# Shaping a nanobody against an excinuclease C subunit domain

The nanobody covers a mostly helical surface near the C terminus of a bacterial excinuclease ABC C subunit domain protein, where basic side chains flank a short loop and an aromatic patch. All structures and binding changes here come from computational prediction, not from experiment.

Target: MGSGPPATLCVALRAGIMVNMYFFTYVLKSKVDHKLYVGWTIDLKKRLDQHNKGLVESTKSRKPFKLVYFEGCLSKEKAIRREKQLKTGFGRAYLKRRI

Starting nanobody: QVKLQESGGGLVQPGGSLRLSCASSVPLSSIIAMGWYRQAPGKQRELVAGINNDGPTLYADSVKGRFTISRDDAKNTVFLQMNSLTTEDTAVYYCNAEIYRGGKLREYWGQGTQVTVSS

In silico complex, binder last:
């Protein structure tokens, strides 16, 4: 079965329930420029930490960040599609109503 | 080159209906999001309705419940059904599409179609 965080593996062994790996589309808000960043990941906590440690080239000059929105699903392809959608003008209008 | 052609605008009385169409020169499956914007004289262009490539829609509050956006992938066309029109809906309506090309999100606009709601 697919690999995931250690906590996900522990849950997968309980009560015969398969634990699916989630894919997240997420939105950060820069505390420096107050503008949004949209990305996807399999591990929200780790990815936010990478952004705030300056380990992500596209955002290192804009750190630190606050996680302000995310969506989870069971499909990598759908998470990537959603990331692209949220970067559109339509996607930004959607986010303005949710954040 | 991506081309968008609007049609269906015109003059209508208050309470009337119009259906706008936007034909795309490329398959709708290649477009991330499509939508309709409008601009009244002296006003900024505003989003009216949008539809994602996987179906979800969004509406401006001023049109929710009266307007419906839809798509027909076989015809490469997006529609805006406008019901219960008021004079506040008078504007030029523009079709918009956003597409990744060359790794960059690009935006394309139609030339606009006039909708006039008047007695």
């Amino acid at each position: 079965m697919g690999s995931g965080p250690p906590a996900t593996l522990c849950v997968a062994l309980r009560a015969g329930i398969m634990v699916n790996m989630y894919f997240f589309t997420y939105v950060l808000k820069s505390k420096v420029d107050h503008k949004l960043y949209v990305g996807w990941t399999i591990d929200l906590k780790k990815r936010l930490d990478q952004h705030n440690k300056g380990l992500v080239e596209s955002t290192k000059s804009r750190k630190p960040f606050k996680l302000v929105y995310f969506e989870g699903c069971l499909s990598k392809e759908k998470a990537i599609r959603r990331e692209k959608q949220l970067k559109t003008g339509f996607g930004r209008a959607y986010l303005k109503r949710r954040i | 080159q991506v081309k968008l052609q609007e049609s269906g605008g015109g003059l209508v009385q208050p309470g009337g209906s119009l259906r706008l169409s936007c034909a795309s020169s490329v398959p709708l499956s290649s477009i991330i999001a499509m939508g309709w914007y409008r601009q009244a004289p002296g006003k900024q262009r505003e989003l009216v309705a949008g539809i994602n490539n996987d179906g979800p829609t969004l509406y401006a509050d001023s049109v929710k419940g009266r307007f419906t956006i839809s798509r027909d992938d076989a015809k490469n066309t997006v529609f805006l059904q406008m019901n219960s029109l008021t004079t506040e809906d008078t504007a030029v309506y523009y079709c918009n599409a956003e597409i990744y090309r060359g790794g960059k999100l690009r935006e394309y606009w139609g030339q606009g179609t006039q909708v006039t709601v008047s007695s």

Numbering runs sequentially along each chain and follows no antibody scheme. Binder CDR1 lies against target Q85, T88 and F90, CDR2 reaches from R81 to R97, and CDR3 covers K84 and K87 through G89. Each candidate carries substitutions in the nanobody and is compared with the reference, the best design so far.

## The target loop and its flanking helices

N96R, in CDR3, leaves predicted affinity essentially unchanged. The asparagine has no steady contact, and the arginine only grazes target G89 and F90, while binder L105 loses touch with K87. The starting design remains the reference.

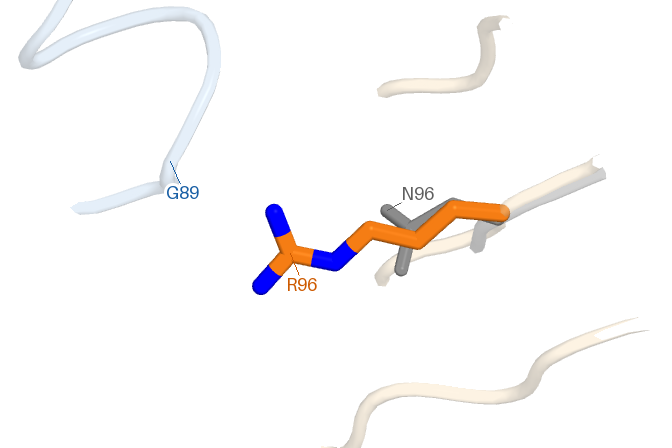
N96R beside target G89, with the old side chain gray, the new one orange and target residues blue. Only one of the repeated predictions is pictured each time, with dashes for its possible hydrogen bonds; the description keeps to bonds found in a majority of the models.

N53D/Y100F is predicted to bind more tightly and becomes the reference. In CDR2, D53 keeps the asparagine's hydrogen bond to target Q85; in CDR3, F100 rests on K84 as the tyrosine did. Binder L58 slips off A93. The contacts show no obvious gain, though a carboxylate may suit this basic surface.

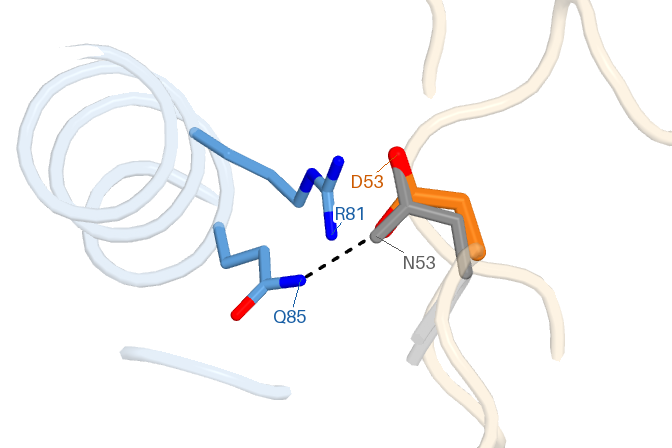
N53D with target R81 and Q85.

With I32E/Y59A, predicted affinity is far lower, and no reliable complex emerges. In the reference, I32 of CDR1 lies against target K84, Q85 and T88, and Y59 of CDR2 makes a backbone hydrogen bond to R97. Alanine could keep a backbone bond, so partly burying a charge at 32 is a plausible cause, though the two are not separated.

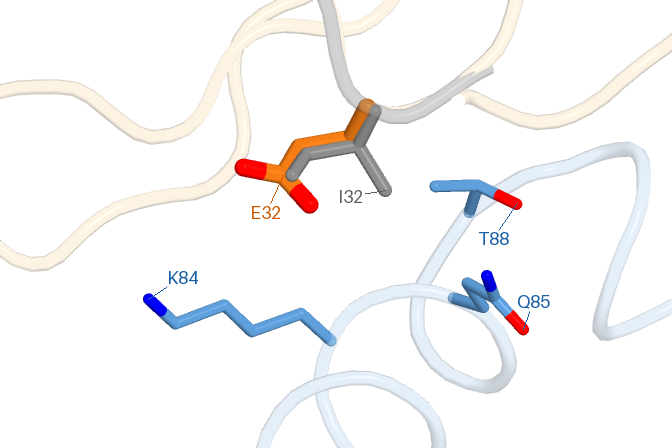
I32E laid onto the reference pose, with target K84, Q85 and T88.

A33I/L58D is predicted to bind more weakly. Binder I33 still touches target T88 and F90, but D58 trades the leucine's packing on F90, Y94 and R97 for a salt bridge to R97. Binder N52 loses its Q85 hydrogen bond and F90 contact, and Y59 its bond to R97, while Y37 and L47 reach F90 and D53 meets R81. The new ion pair may not repay the lost hydrophobic cover, or the bulkier I33 may shift the fit.

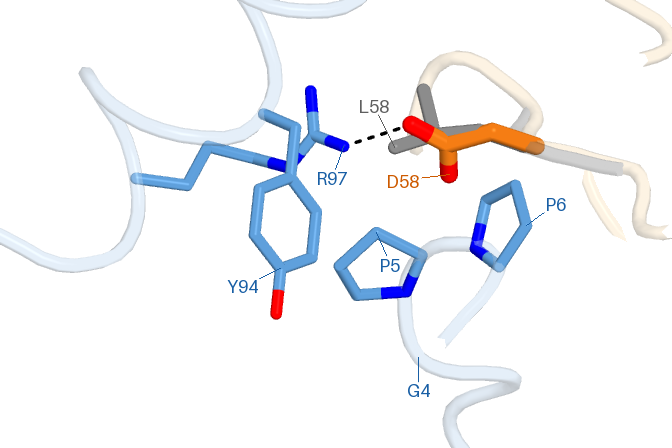
L58D with the old binder laid onto the new pose, showing target G4, P5, P6, Y94 and R97.

## CDR2 along R81, Q85 and F90

I32K/G50P/N52R has much lower predicted affinity and no convincing docked position. In the reference, binder G50 just brushes target F90, and N52 contacts both Q85 and F90. The candidate brings positive charges to a basic surface and a proline to a strand, and any of these could be responsible.

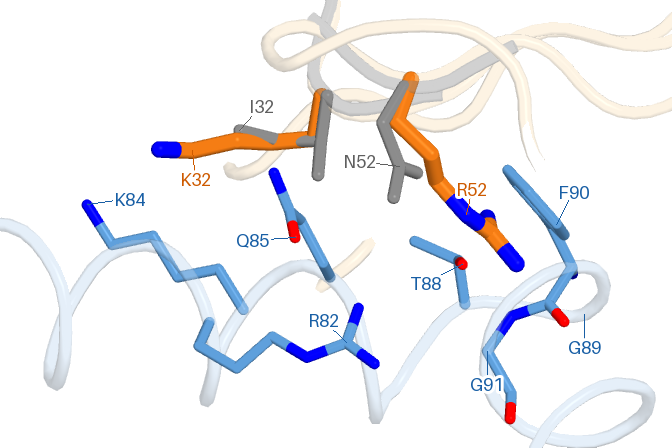
N52R and I32K laid onto the reference pose, with target R82, K84, Q85, T88, G89, F90 and G91.

A33N/G50V/D54H is also predicted to bind far more weakly, with its placement uncertain. Histidine replaces an aspartate that forms a salt bridge with target R81 and a hydrogen bond with Q85. The other substitutions enlarge small residues beside F90, so lost charge pairing and crowding are both possible.

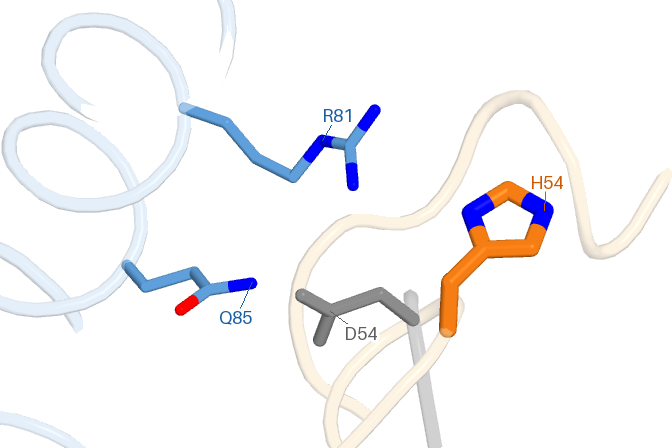
D54H laid onto the reference pose, with target R81 and Q85.

## CDR3 from K84 to G89

Restoring tyrosine with F100Y makes no appreciable difference to predicted affinity, and the reference stays. Either ring lies on target K84, and binder L58 regains A93. The hydroxyl appears unimportant here, which points to N53D as the source of the earlier gain.

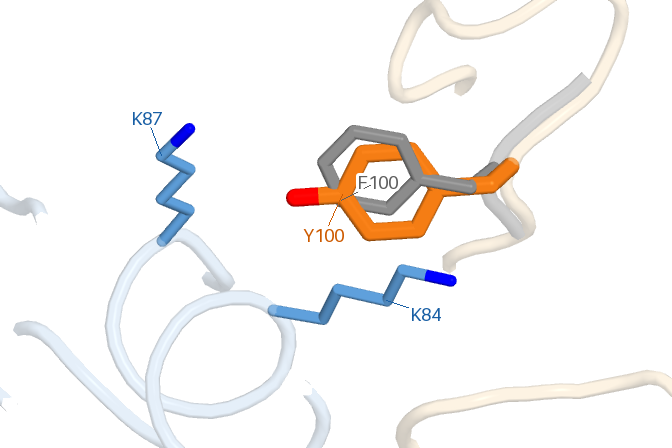
F100Y with target K84 and K87.

E98I alone sends predicted affinity far lower and leaves no dependable pose. The glutamate lies against target T88 and hydrogen bonds to the backbone of G89. Isoleucine cannot accept that bond, suggesting that this polar contact anchors the nanobody on the loop.

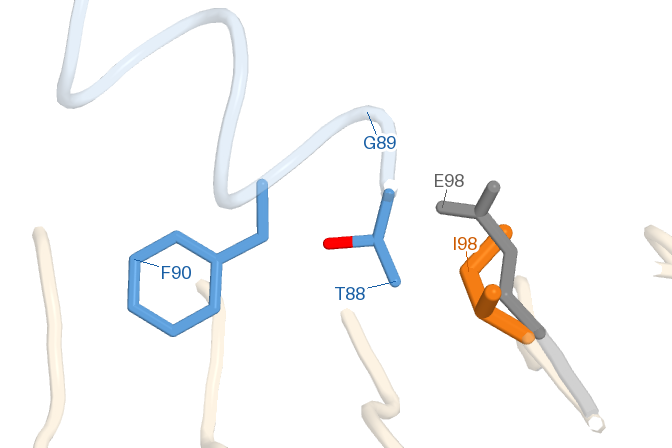
E98I laid onto the reference pose, with target T88, G89 and F90.

## Around the ring of F90

N52F is predicted to bind much more tightly and becomes the reference. The asparagine's hydrogen bond to target Q85 goes, but phenylalanine covers Q85, F90 and G91. Binder framework residues Y37 and L47 close on F90, D53 meets R81, and L58 leaves R97. Enclosing the target's ring with nonpolar groups appears to be worth more than the hydrogen bond.

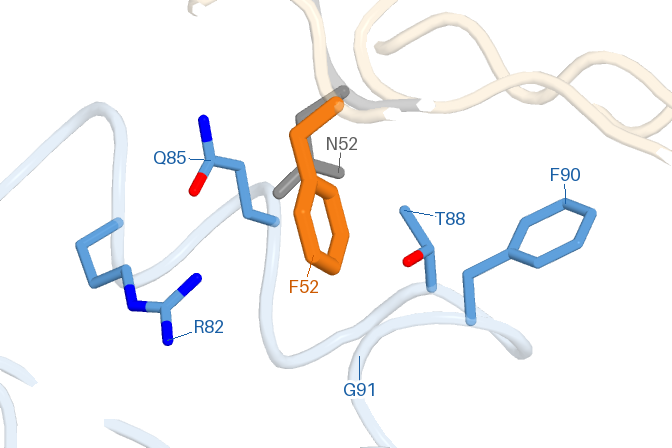
N52F with target R82, Q85, T88, F90 and G91.

For N96Y, predicted affinity is far lower. Binder N96 now touches target F90, and so does the tyrosine, so the contacts do not explain the drop. Since arginine was tolerated earlier, the trouble may be the ring's rigidity more than its size.

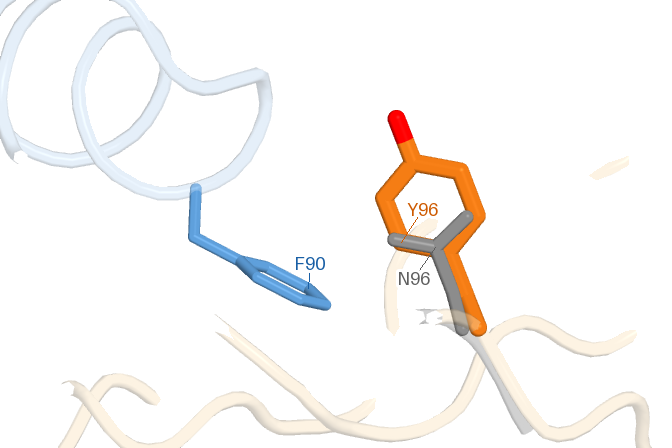
N96Y beside target F90.

G35H, in CDR1, is predicted to bind much more weakly. Where glycine scarcely meets target F90, histidine presses on G89 and F90 and hydrogen bonds to the F90 backbone. Binder L58 regains R97, but A33, Y37 and L47 all lose F90. The histidine probably takes space that the target's ring needs to settle among them.

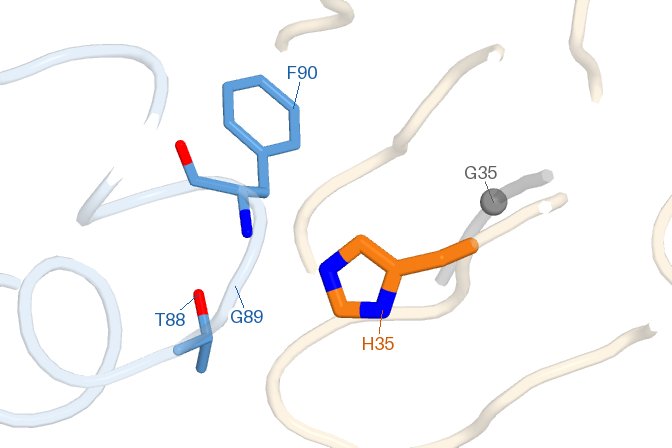
G35H with target T88, G89 and F90.

G50T/L58Y/E98R gives far lower predicted affinity and no trustworthy binding mode. It adds bulk at binder G50, beside target F90, and at L58, which lies on F90 and A93. It also reverses the charge of E98, the partner of the G89 backbone. Given E98I, that change might suffice, but it is not isolated here.

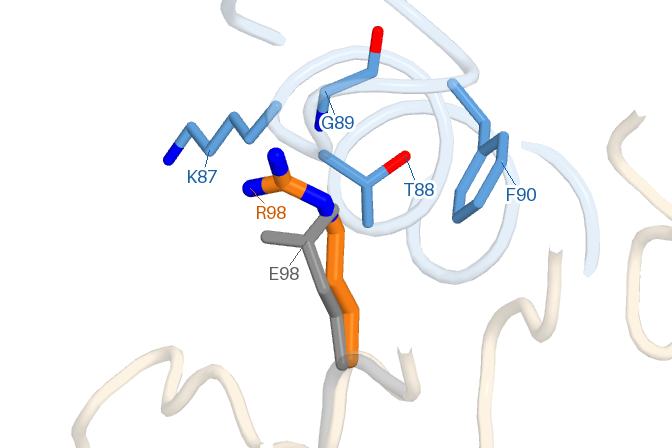
E98R laid onto the reference pose, with target K87, T88, G89 and F90.

## The basic helix and the adjoining loop

Predicted affinity is higher with I32T/D54E/N96R, which becomes the reference. Binder T32 keeps the isoleucine's contacts with target K84, Q85 and T88, and R96 still touches F90. The longer E54 leaves R81 and Q85 for a salt bridge with K78, while D53 forms one with R81. Binder P56 reaches Y94, E98 adds a hydrogen bond to the F90 backbone, and L105 loses K87. Spreading the acids along the basic helix may help, but the credit belongs to the combination.

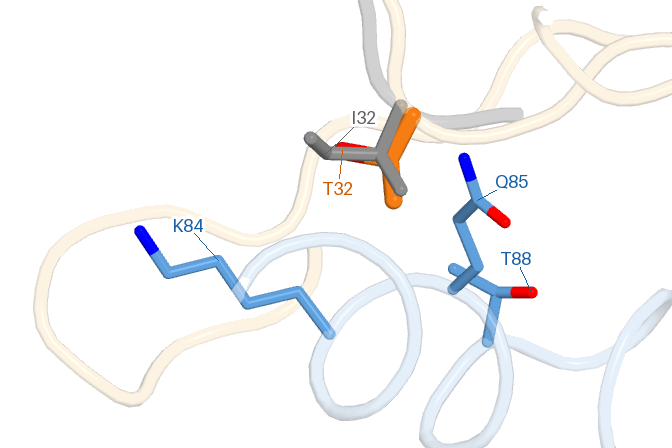
I32T with target K84, Q85 and T88.

G50D/E98N/F100L is predicted to bind far more weakly and cannot be placed with confidence. It puts a charge next to target F90, shortens and neutralizes the side chain bonded to the G89 and F90 backbone, and removes the ring lying on K84 and K87. Each could contribute.

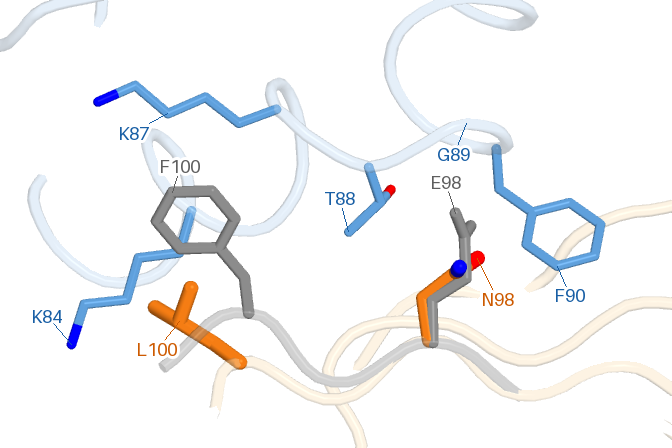
E98N and F100L laid onto the reference pose, with target K84, K87, T88, G89 and F90.

G50L/F100Y has lower predicted affinity. Leucine makes fuller contact with target F90 than glycine does, and Y100 keeps K84 and K87. Binder F52 gains Y94, L58 gains R97 and E98 settles against G89, yet the added contacts bring no net benefit. Because F100Y was neutral in an earlier reference, crowding by L50 is the likelier cause.

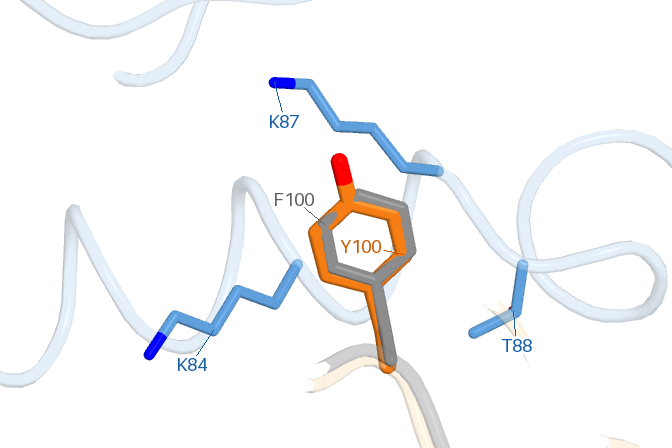
F100Y with target K84, K87 and T88.

With R96K, predicted affinity holds level, and arginine is retained. Both flexible side chains lie against target F90, so the guanidinium group seems to have no special role.

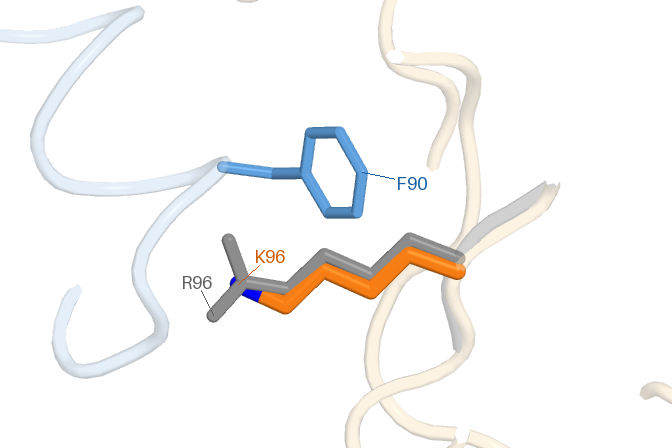
R96K beside target F90.

T32V is predicted to bind more weakly. Valine touches the same target residues, K84, Q85 and T88, while binder E54 gains a backbone hydrogen bond to Q85 and E98 loses its packing on F90. The two side chains are nearly the same shape, so threonine's hydroxyl may suit these polar neighbors, although no hydrogen bond from it is seen.

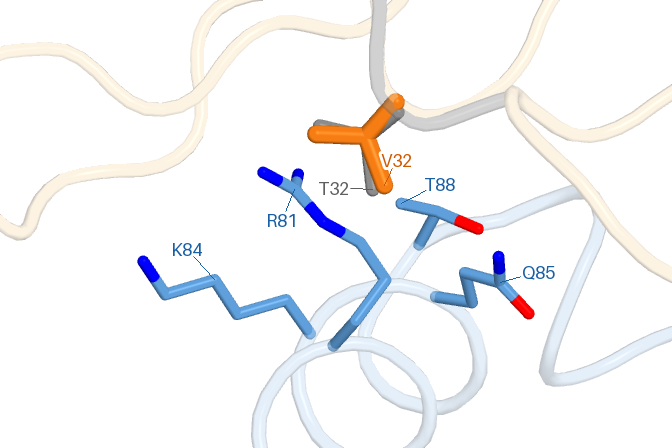
T32V with target R81, K84, Q85 and T88.

## What this surface asks of a binder

The best design carries I32T/N52F/N53D/D54E/N96R/Y100F. It is predicted to bind much more tightly than the starting nanobody, with a confidently modelled interface.

Final nanobody: QVKLQESGGGLVQPGGSLRLSCASSVPLSSITAMGWYRQAPGKQRELVAGIFDEGPTLYADSVKGRFTISRDDAKNTVFLQMNSLTTEDTAVYYCRAEIFRGGKLREYWGQGTQVTVSS

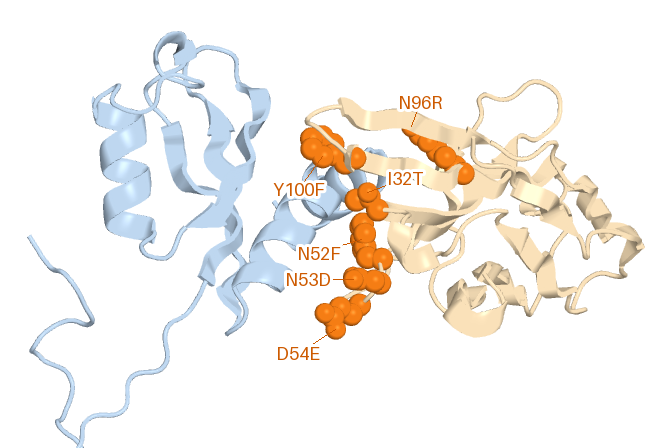
The final complex, with the target pale blue, the binder pale orange and side chains that differ from the start as orange spheres.

The predictions favor a largely nonpolar pocket around target F90, lined by binder A33, Y37, L47, F52 and L58, with phenylalanine at 52 the clearest single gain. They also favor glutamate at 98 to hydrogen bond with the G89 and F90 backbone, and acids at 53 and 54 facing R81 and K78. Threonine does better than valine at 32, either phenylalanine or tyrosine can cover K84 from 100, and 96 accepts asparagine, arginine or lysine.

The predictions argue against tyrosine at 96, replacing E98, and filling the space left by G35 and probably G50. Charges at 32 and aspartate at 58 also look unfavorable, though they appear only in combinations. Around F90, a new contact seems useful only if it leaves the target's ring room to sit in its pocket.